A minibinder against phosphinothricin N-acetyltransferase

The starting design was an 88-residue minibinder that lay against phosphinothricin N-acetyltransferase from Limosilactobacillus, holding it with one strand and one helix. All structures and binding effects described here were computed, and none was measured.

Target sequence: MTIKFELATNKDLPKIVEIYNEAIPTHQSTADLEPITIDDRIDWFNSFDDTHPIWLIKANDETVGWVALEQMYGRAAYQKSAEIAIYLSPNGQGKGIGPQAIQFLKDQAKELGLKAIAAYVLSQNLPSRKMFERSGFAEWGHLPKVCIFDDIERDIYIYGYHPND

Starting binder sequence: MEPTDEELEAMARRANERGARLVMEIETDDDGRTTAVAYFVDEDSPDYDPDNPPGSDAAIGVFRSTDPAYVRRVFARLLRLYLRLPRR

Here is the predicted structure of the unmutated complex.
């Protein structure tokens, strides 16, 4: 199997949005409740820069996901921190791509000079929680009952990692 | 034998002029051997080969190794230099 990480361009935004929208009804990966549009994400896509990039993930030349080091909170003191985003289509799941994407991000963050990377994971997403725990991330925070999905309260776990320690 | 930042910057500038895409591939064969390659490729070039993009004349700056960590490091260095260039 060949796995590719490709720097995303504007032409990829429709596929990025498509993959993101596939995750919304699962209530596992995102706190958005309704599908987003391509236009909703133009400014977001243009916010990626030389230390906060976004990549496509391809398996055997099929785009199966995307991965990003997003701006964290938007204030200058966070400029060397990033929030991790990893989204896989159903056909990219269960193939070991998630752990490879995390190792890829850890190595990119180190070379790009980021000092902290963090993932915000919904409490019911047990596969993601285990994946980050097994990948050398530590629990930096726990936000109890901050999300509601169909009247069910869910927590956020914050998993963090320092690339240069 | 690692490329210098000057060499990588020259490659990133050429790639930016063509609108080439930065790619890293990781391939594992049937014996479990891993090969990784980082490159820019101009997907709009008439020389583009979708079956072997890094082996085509559409590729710029091909870095291949059996050590994926080396390739991930070169990829991140290229990325940093490329993203500082003016957007097309």
């Amino acid at each position: 199997m060949t796995i590719k990480f490709e720097l995303a361009t504007n032409k990829d935004l429709p596929k990025i949005v498509e993959i993101y929208n596939e995750a919304i009804p699962t209530h596992q990966s995102t706190a958005d409740l309704e599908p987003i549009t391509i236009d909703d994400r133009i400014d977001w896509f243009n916010s990626f820069d030389d230390t906060h990039p976004i990549w496509l993930i391809k398996a055997n030349d099929e785009t199966v996901g995307w991965v990003a080091l997003e701006q964290m909170y938007g204030r200058a003191a966070y400029q060397k921190s990033a929030e991790i985003a990893i989204y896989l289509s159903p056909n990219g799941q269960g193939k070991g791509i998630g752990p490879q994407a995390i190792q890829f991000l850890k190595d990119q963050a180190k070379e790009l000079g980021l000092k902290a990377i963090a993932a915000y994971v919904l409490s019911q997403n047990l596969p993601s929680r285990k994946m980050f725990e097994r990948s050398g991330f530590a629990e930096w925070g726990h936000l109890p009952k901050v999300c509601i999905f169909d009247d069910i309260e869910r927590d956020i776990y914050i998993y963090g990692y320092h690339p240069n320690d | 034998m690692e490329p210098t930042d000057e060499e990588l910057e020259a490659m990133a500038r050429r790639a930016n002029e063509r609108g080439a895409r930065l790619v890293m591939e990781i391939e594992t064969d049937d014996d479990g051997r891993t090969t990784a390659v980082a490159y820019f490729v101009d997907e709009d070039s008439p020389d583009y080969d979708p079956d072997n993009p890094p082996g085509s004349d559409a590729a710029i700056g091909v870095f291949r190794s059996t050590d994926p960590a080396y390739v991930r490091r070169v990829f991140a260095r290229l990325l940093r230099l490329y993203l500082r260039l003016p957007r097309r």

The binder's first strand paired with the target's N-terminal strand, with backbone hydrogen bonds from Leu22, Met24 and Ile26 to target Leu7, Phe5 and Ile3. From the binder's second helix, Phe75, Leu79 and Leu83 covered a largely nonpolar patch that included target Leu7, Pro53, Trp55 and Phe104. Salt bridges ringed this core. Each design was made from, and compared with, the best one so far, called the parent.

In our computational screen, Glu25Thr with Leu83Arg was predicted to weaken binding. On the strand, threonine touched target Thr2 and Lys4 but could not keep the glutamate's salt bridge to Lys4. On the helix, arginine gained contact with target Leu7 and a hydrogen bond to the Asp49 backbone, but left Pro53. Binder Leu22 also lost its backbone bond to Leu7. Either mutation could have been responsible, and neither was kept.

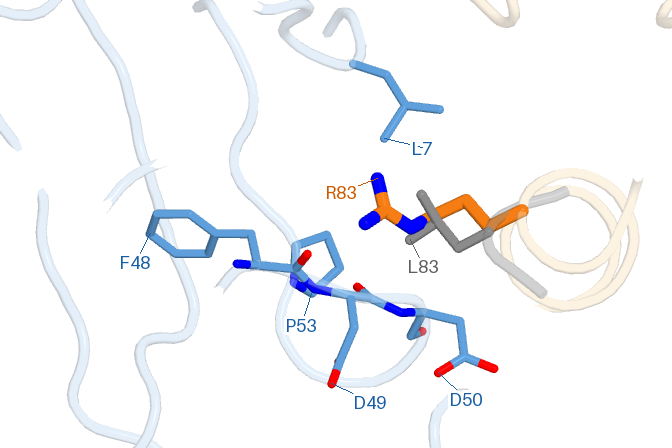
Leu83Arg near target Leu7, Asp49, Asp50 and Pro53, with the old side chain gray, the new one orange and target residues blue. Only one of the repeated predictions is pictured each time, with dashes for its possible hydrogen bonds; some don't hold up in repeat predictions, and the text doesn't count them.

When we introduced Leu79Val, we saw much tighter predicted binding. Leucine at this helix position had touched target Leu7, Pro53 and Trp55, whereas valine touched only Pro53, and binder Leu22 now packed against Leu7. A large gain from fewer contacts at the mutated site is not explained by the contacts alone, though the shorter side chain may have relieved crowding. This design became the parent.

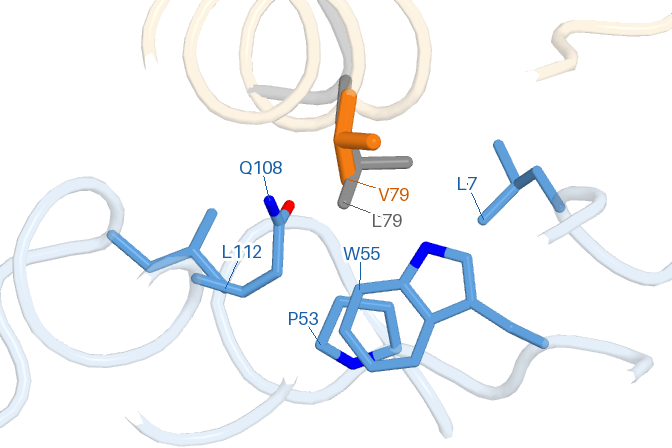
Leu79Val beside target Leu7, Pro53 and Trp55.

Against the target, Leu22Glu with Arg77Phe made for a much worse predicted binder. Glu22 preserved the backbone bond to target Leu7 but no longer packed against it, and binder Met24 lost its packing with Phe5. Arg77, on the helix, had only grazed target Glu111, and phenylalanine found no lasting partner. A charge beside the nonpolar Leu7 was a plausible liability, although the two mutations were not separated. Both were dropped.

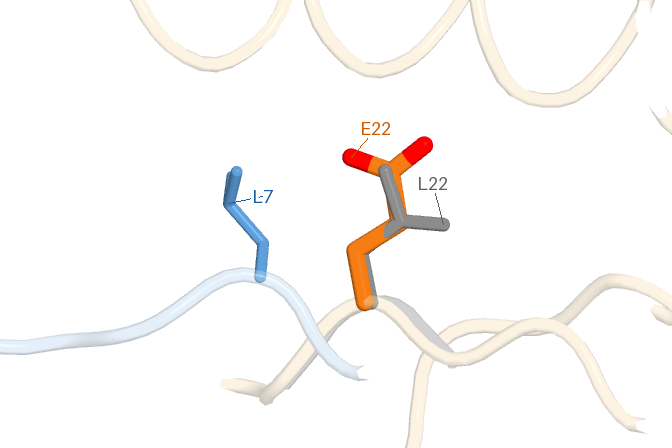
Leu22Glu next to target Leu7.

Pro53Val, in a binder loop, was predicted to leave binding about the same. The binder's proline had just brushed target Lys4, and valine made no consistent contact. The position seemed to contribute little, and the parent was retained.

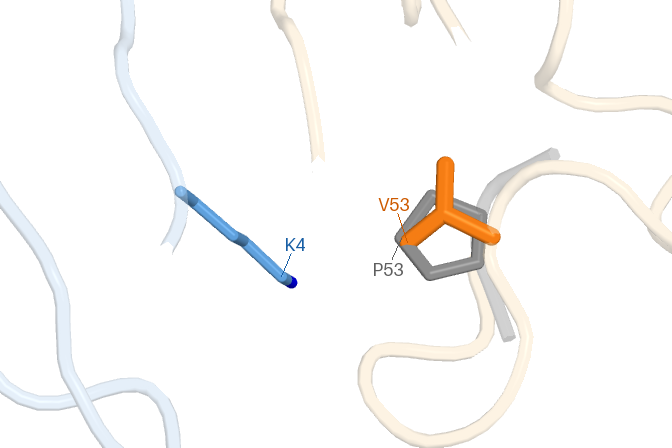
Binder Pro53Val near target Lys4.

With Leu22Ser and Glu25Gln in the strand, predicted binding became much looser. Serine kept both the backbone bond and a contact with target Leu7, though it offers far less nonpolar surface than leucine. Glutamine still lay against target Lys4 but lacked the charge for a salt bridge. Both designs altered at position 25 had thus lost that bridge and fared worse, each with a second mutation present. The pair was discarded.

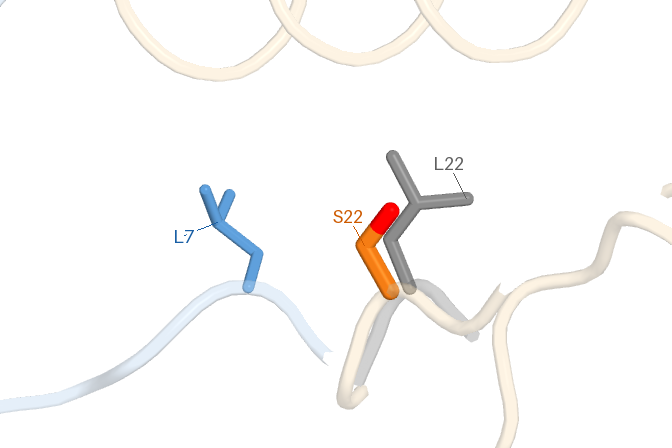
Leu22Ser alongside target Leu7.

Ile26Gln with Phe75Glu made for a far poorer binder in the predictions. No reliable bound arrangement emerged, so the new contacts could not be read. In the parent, Ile26 had bonded to the backbone of target Ile3, while Phe75 had nestled among Trp55, Phe104 and Gln108. Burying a carboxylate among aromatic rings would be costly, but the polar substitution in the strand may also have mattered. Neither went forward.

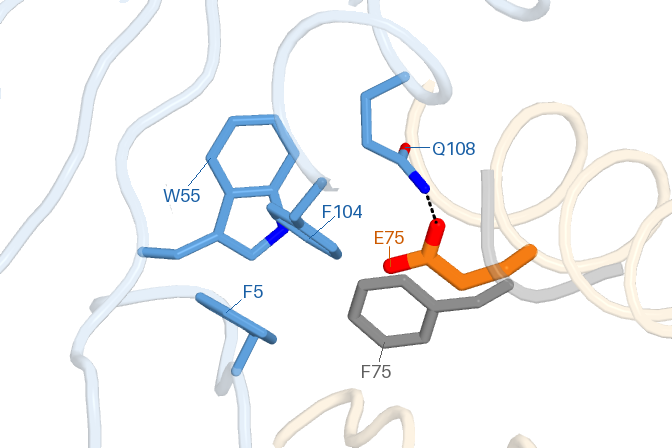
Phe75Glu with target Phe5, Trp55, Phe104 and Gln108.

The screen predicted that Ile26Met with Arg80Leu would weaken binding. Methionine maintained the strand's backbone bond to target Ile3. In the parent's helix, Arg80 had both packed against target Leu112 and hydrogen-bonded to its backbone, and leucine could supply only the packing. That missing bond was the most visible possible cause, and the parent stayed in place.

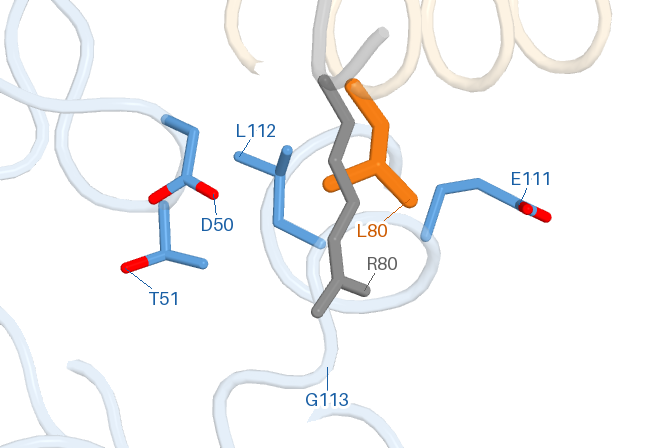
Arg80Leu near target Asp50, Glu111 and Leu112.

When we introduced Tyr39Trp and Leu83Val, the model gave much looser binding. Tyr39, in the binder's second strand, had scarcely reached target Lys4, and tryptophan made no regular contact. Val83 still met target Leu7, Asp49 and Asp50 but, like arginine before it, lost Pro53. Binder Arg21, Met24 and Ala76 each shed a packing contact as well. Valine may have been too short, or tryptophan may have disturbed the binder's own packing. Both were rejected.

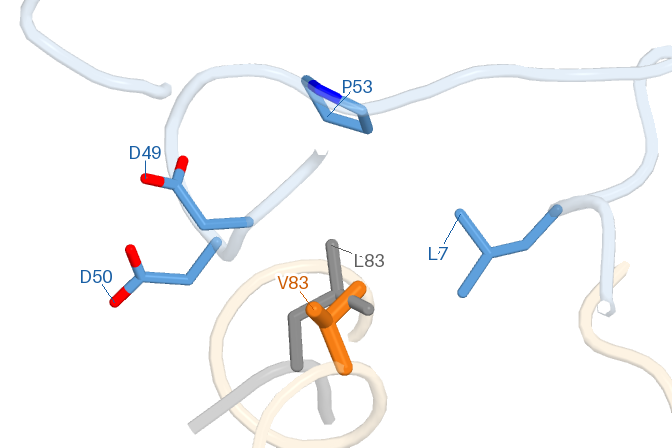
Leu83Val facing target Leu7, Asp49, Asp50 and Pro53.

Ile26Leu with Thr28Ser made for an essentially unchanged predicted binder. Leucine kept the backbone bond to target Ile3 and added packing against Phe5, while serine gave up the threonine's marginal contact with Met1. This end of the strand appeared to tolerate conservative exchanges, but they were not adopted.

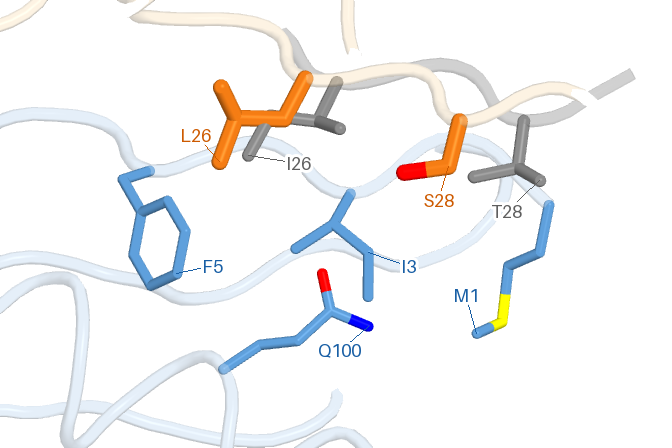
Ile26Leu and Thr28Ser near target Met1, Ile3, Phe5 and Gln100.

In the screen, Ile26Met with Arg84Lys was predicted to leave binding about where it was. Met26 again held the backbone bond to target Ile3. Lys84, on the helix, stayed against target Asp50 without the arginine's salt bridge, which therefore seemed dispensable. The tolerance of methionine here also suggested that Arg80Leu had caused the earlier decline. The parent was unchanged.

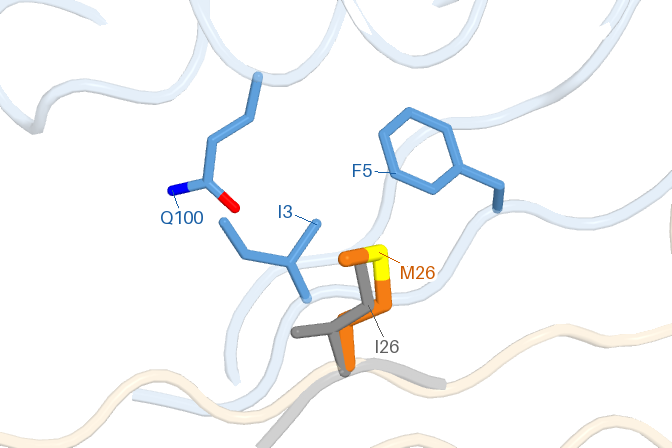
Ile26Met beside target Ile3, Phe5 and Gln100.

On introducing Phe75Tyr and Leu83Ile into the helix, we saw tighter predicted binding. Tyrosine kept the ring's packing against target Trp55, Phe104 and Gln108 and added hydrogen bonds to Trp55 and the Phe5 backbone. A hydroxyl is costly to bury unless it finds partners, and this one apparently did. Isoleucine preserved the leucine's contacts, including target Pro53, and binder Glu43 gained a salt bridge to Lys58. The tyrosine offered the readier explanation, but was never tested alone. Both mutations passed into the new parent.

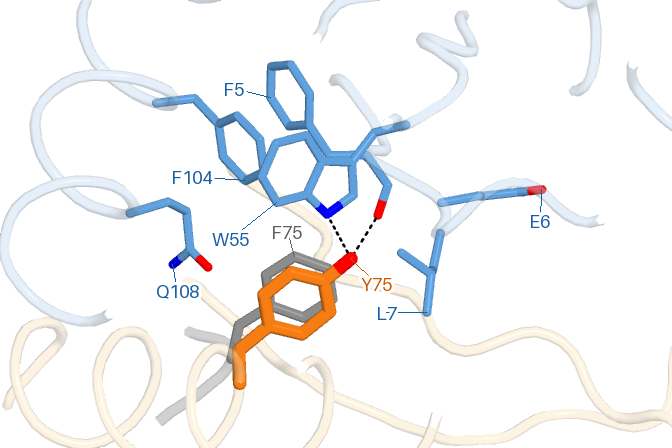
Phe75Tyr among target Phe5, Leu7, Trp55, Phe104 and Gln108.

Against the target, Leu22Arg made for a worse predicted binder. Arginine retained the backbone bond and packing with target Leu7, but binder Ile83 lost touch with Leu7 and Pro53, and new contacts from Tyr75, Val79 and Tyr82 evidently did not compensate. Taken with the glutamate and serine designs, this single mutation suggested that position 22 preferred a nonpolar side chain. Leucine was kept.

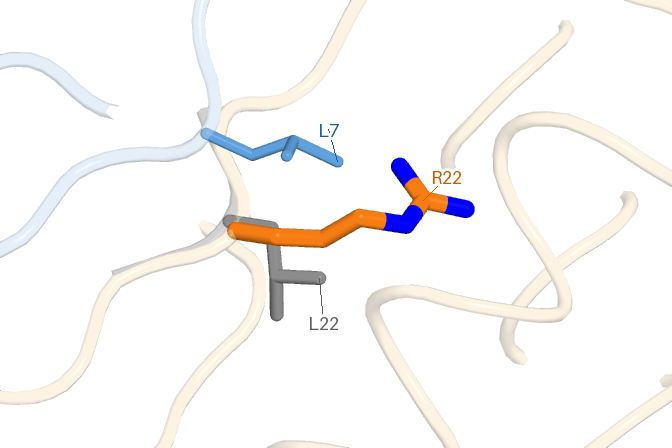
Leu22Arg against target Leu7.

Glu27Asp with Tyr82Phe was predicted to strengthen binding. On the strand, Glu27 had only skimmed target Met1 and Thr2, whereas the shorter aspartate hydrogen-bonded to Thr2. On the helix, removing the hydroxyl left Phe82 with just a faint contact to target Leu7. Binder Arg21 also regained a hydrogen bond to the Leu7 backbone. Better anchoring of the strand was a reasonable explanation, though the credit could not be divided. This design became the parent.

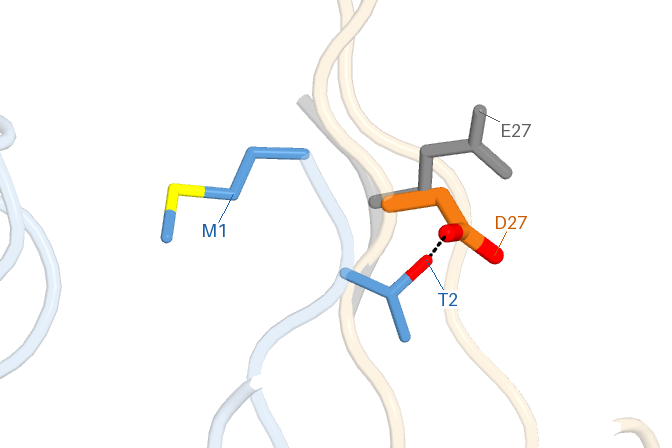
Glu27Asp near target Met1 and Thr2.

When we introduced Ala20Met and Pro68Val, predicted binding was much looser. Neither position, one in a loop and the other in the second helix, contacted the target consistently before or after, so direct contacts did not explain the result. Binder Tyr48 and Pro50 lost their hold on target Asp61, and Ala76 on Leu112, perhaps because the binder's own shape had shifted. The pair was set aside.

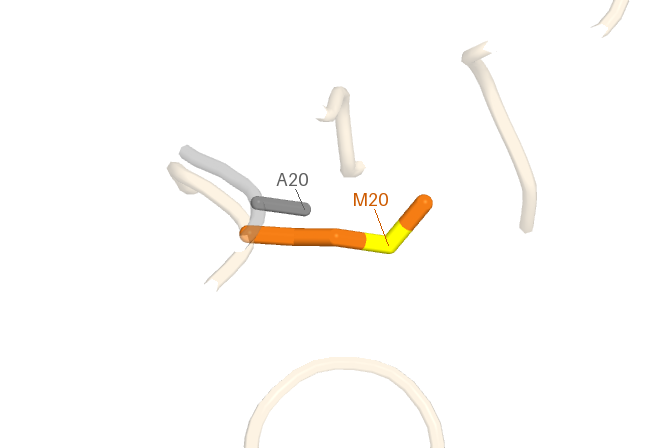
Ala20Met, with no target residue close enough to be drawn.

Pro50Asp with Arg72Glu made for a weaker binder in the model. The loop residue Pro50 had packed against target Asp61 and hydrogen-bonded through its backbone to Lys4, and aspartate lost both while placing a like charge near Asp61. On the helix, Glu72 faced target Asp107, with which arginine had formed a salt bridge. Either repulsion could have accounted for the decline, and neither mutation was kept.

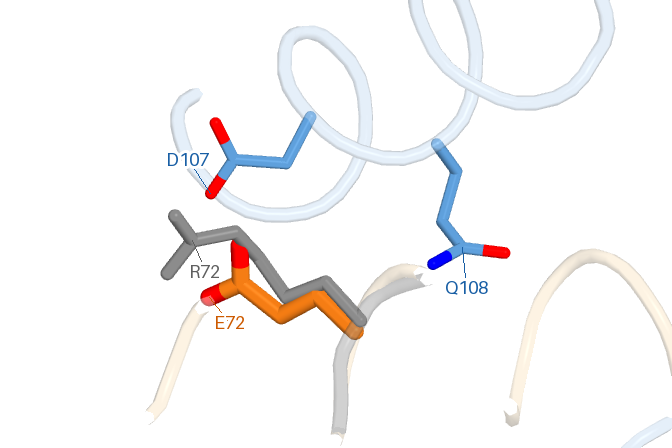
Arg72Glu opposite target Asp107 and Gln108.

In our screen, Arg21Lys with Ile83Lys was predicted to weaken binding. Lys21 kept the strand's salt bridges to target Glu6 and Asp12 but not the arginine's hydrogen bond to the Leu7 backbone. Lys83 lost target Pro53, as arginine and valine had, despite having the acidic Asp49 and Asp50 as neighbors. Binder contacts with Lys58 and Asp61 also lapsed. Either mutation might have contributed, and the parent stood.

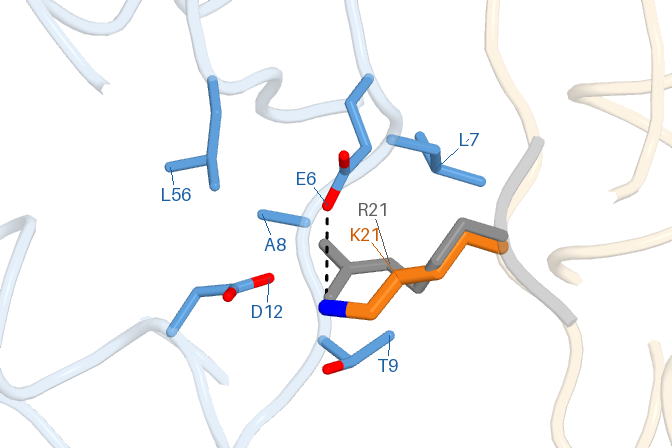
Arg21Lys near target Glu6, Leu7 and Asp12.

The best design overall was therefore the one carrying Glu27Asp, Phe75Tyr, Leu79Val, Tyr82Phe and Leu83Ile. It was predicted to bind far better than the starting design, with a confidently modelled interface.

Final binder sequence: MEPTDEELEAMARRANERGARLVMEIDTDDDGRTTAVAYFVDEDSPDYDPDNPPGSDAAIGVFRSTDPAYVRRVYARLVRLFIRLPRR

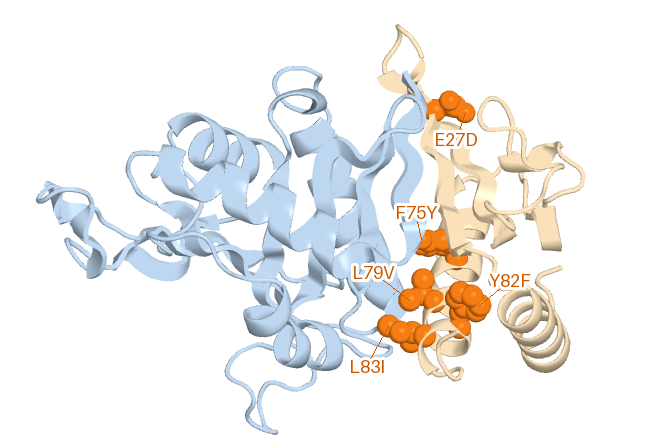
The final complex, with the target pale blue, the binder pale orange and side chains that differ from the start as orange spheres.

For this target, the predictions favored a binder strand paired along Met1 to Leu7, with leucine at binder position 22 and a nonpolar residue, whether isoleucine, leucine or methionine, at 26. On the helix they favored a compact valine at 79, the only gain traced to a single mutation. With less certainty, they favored an aromatic ring at 75, preferably a tyrosine able to bond to target Trp55 and Phe5, and an isoleucine or leucine at 83 that reached target Pro53.

Around this core, the predictions favored matched polar partners: binder Arg21 for target Glu6 and Asp12, Glu25 for Lys4, Asp27 for Thr2, Arg72 for Asp107, and Arg80 near Asp50 and Leu112. These preferences came from paired mutations and remain inferences. The predictions argued against polar or charged side chains at binder positions 22 and 83, a carboxylate at 75, and acids facing target Asp61 or Asp107. They also counseled care at binder positions 20 and 68, where a pair of mutations sharply weakened modelled binding without touching the target.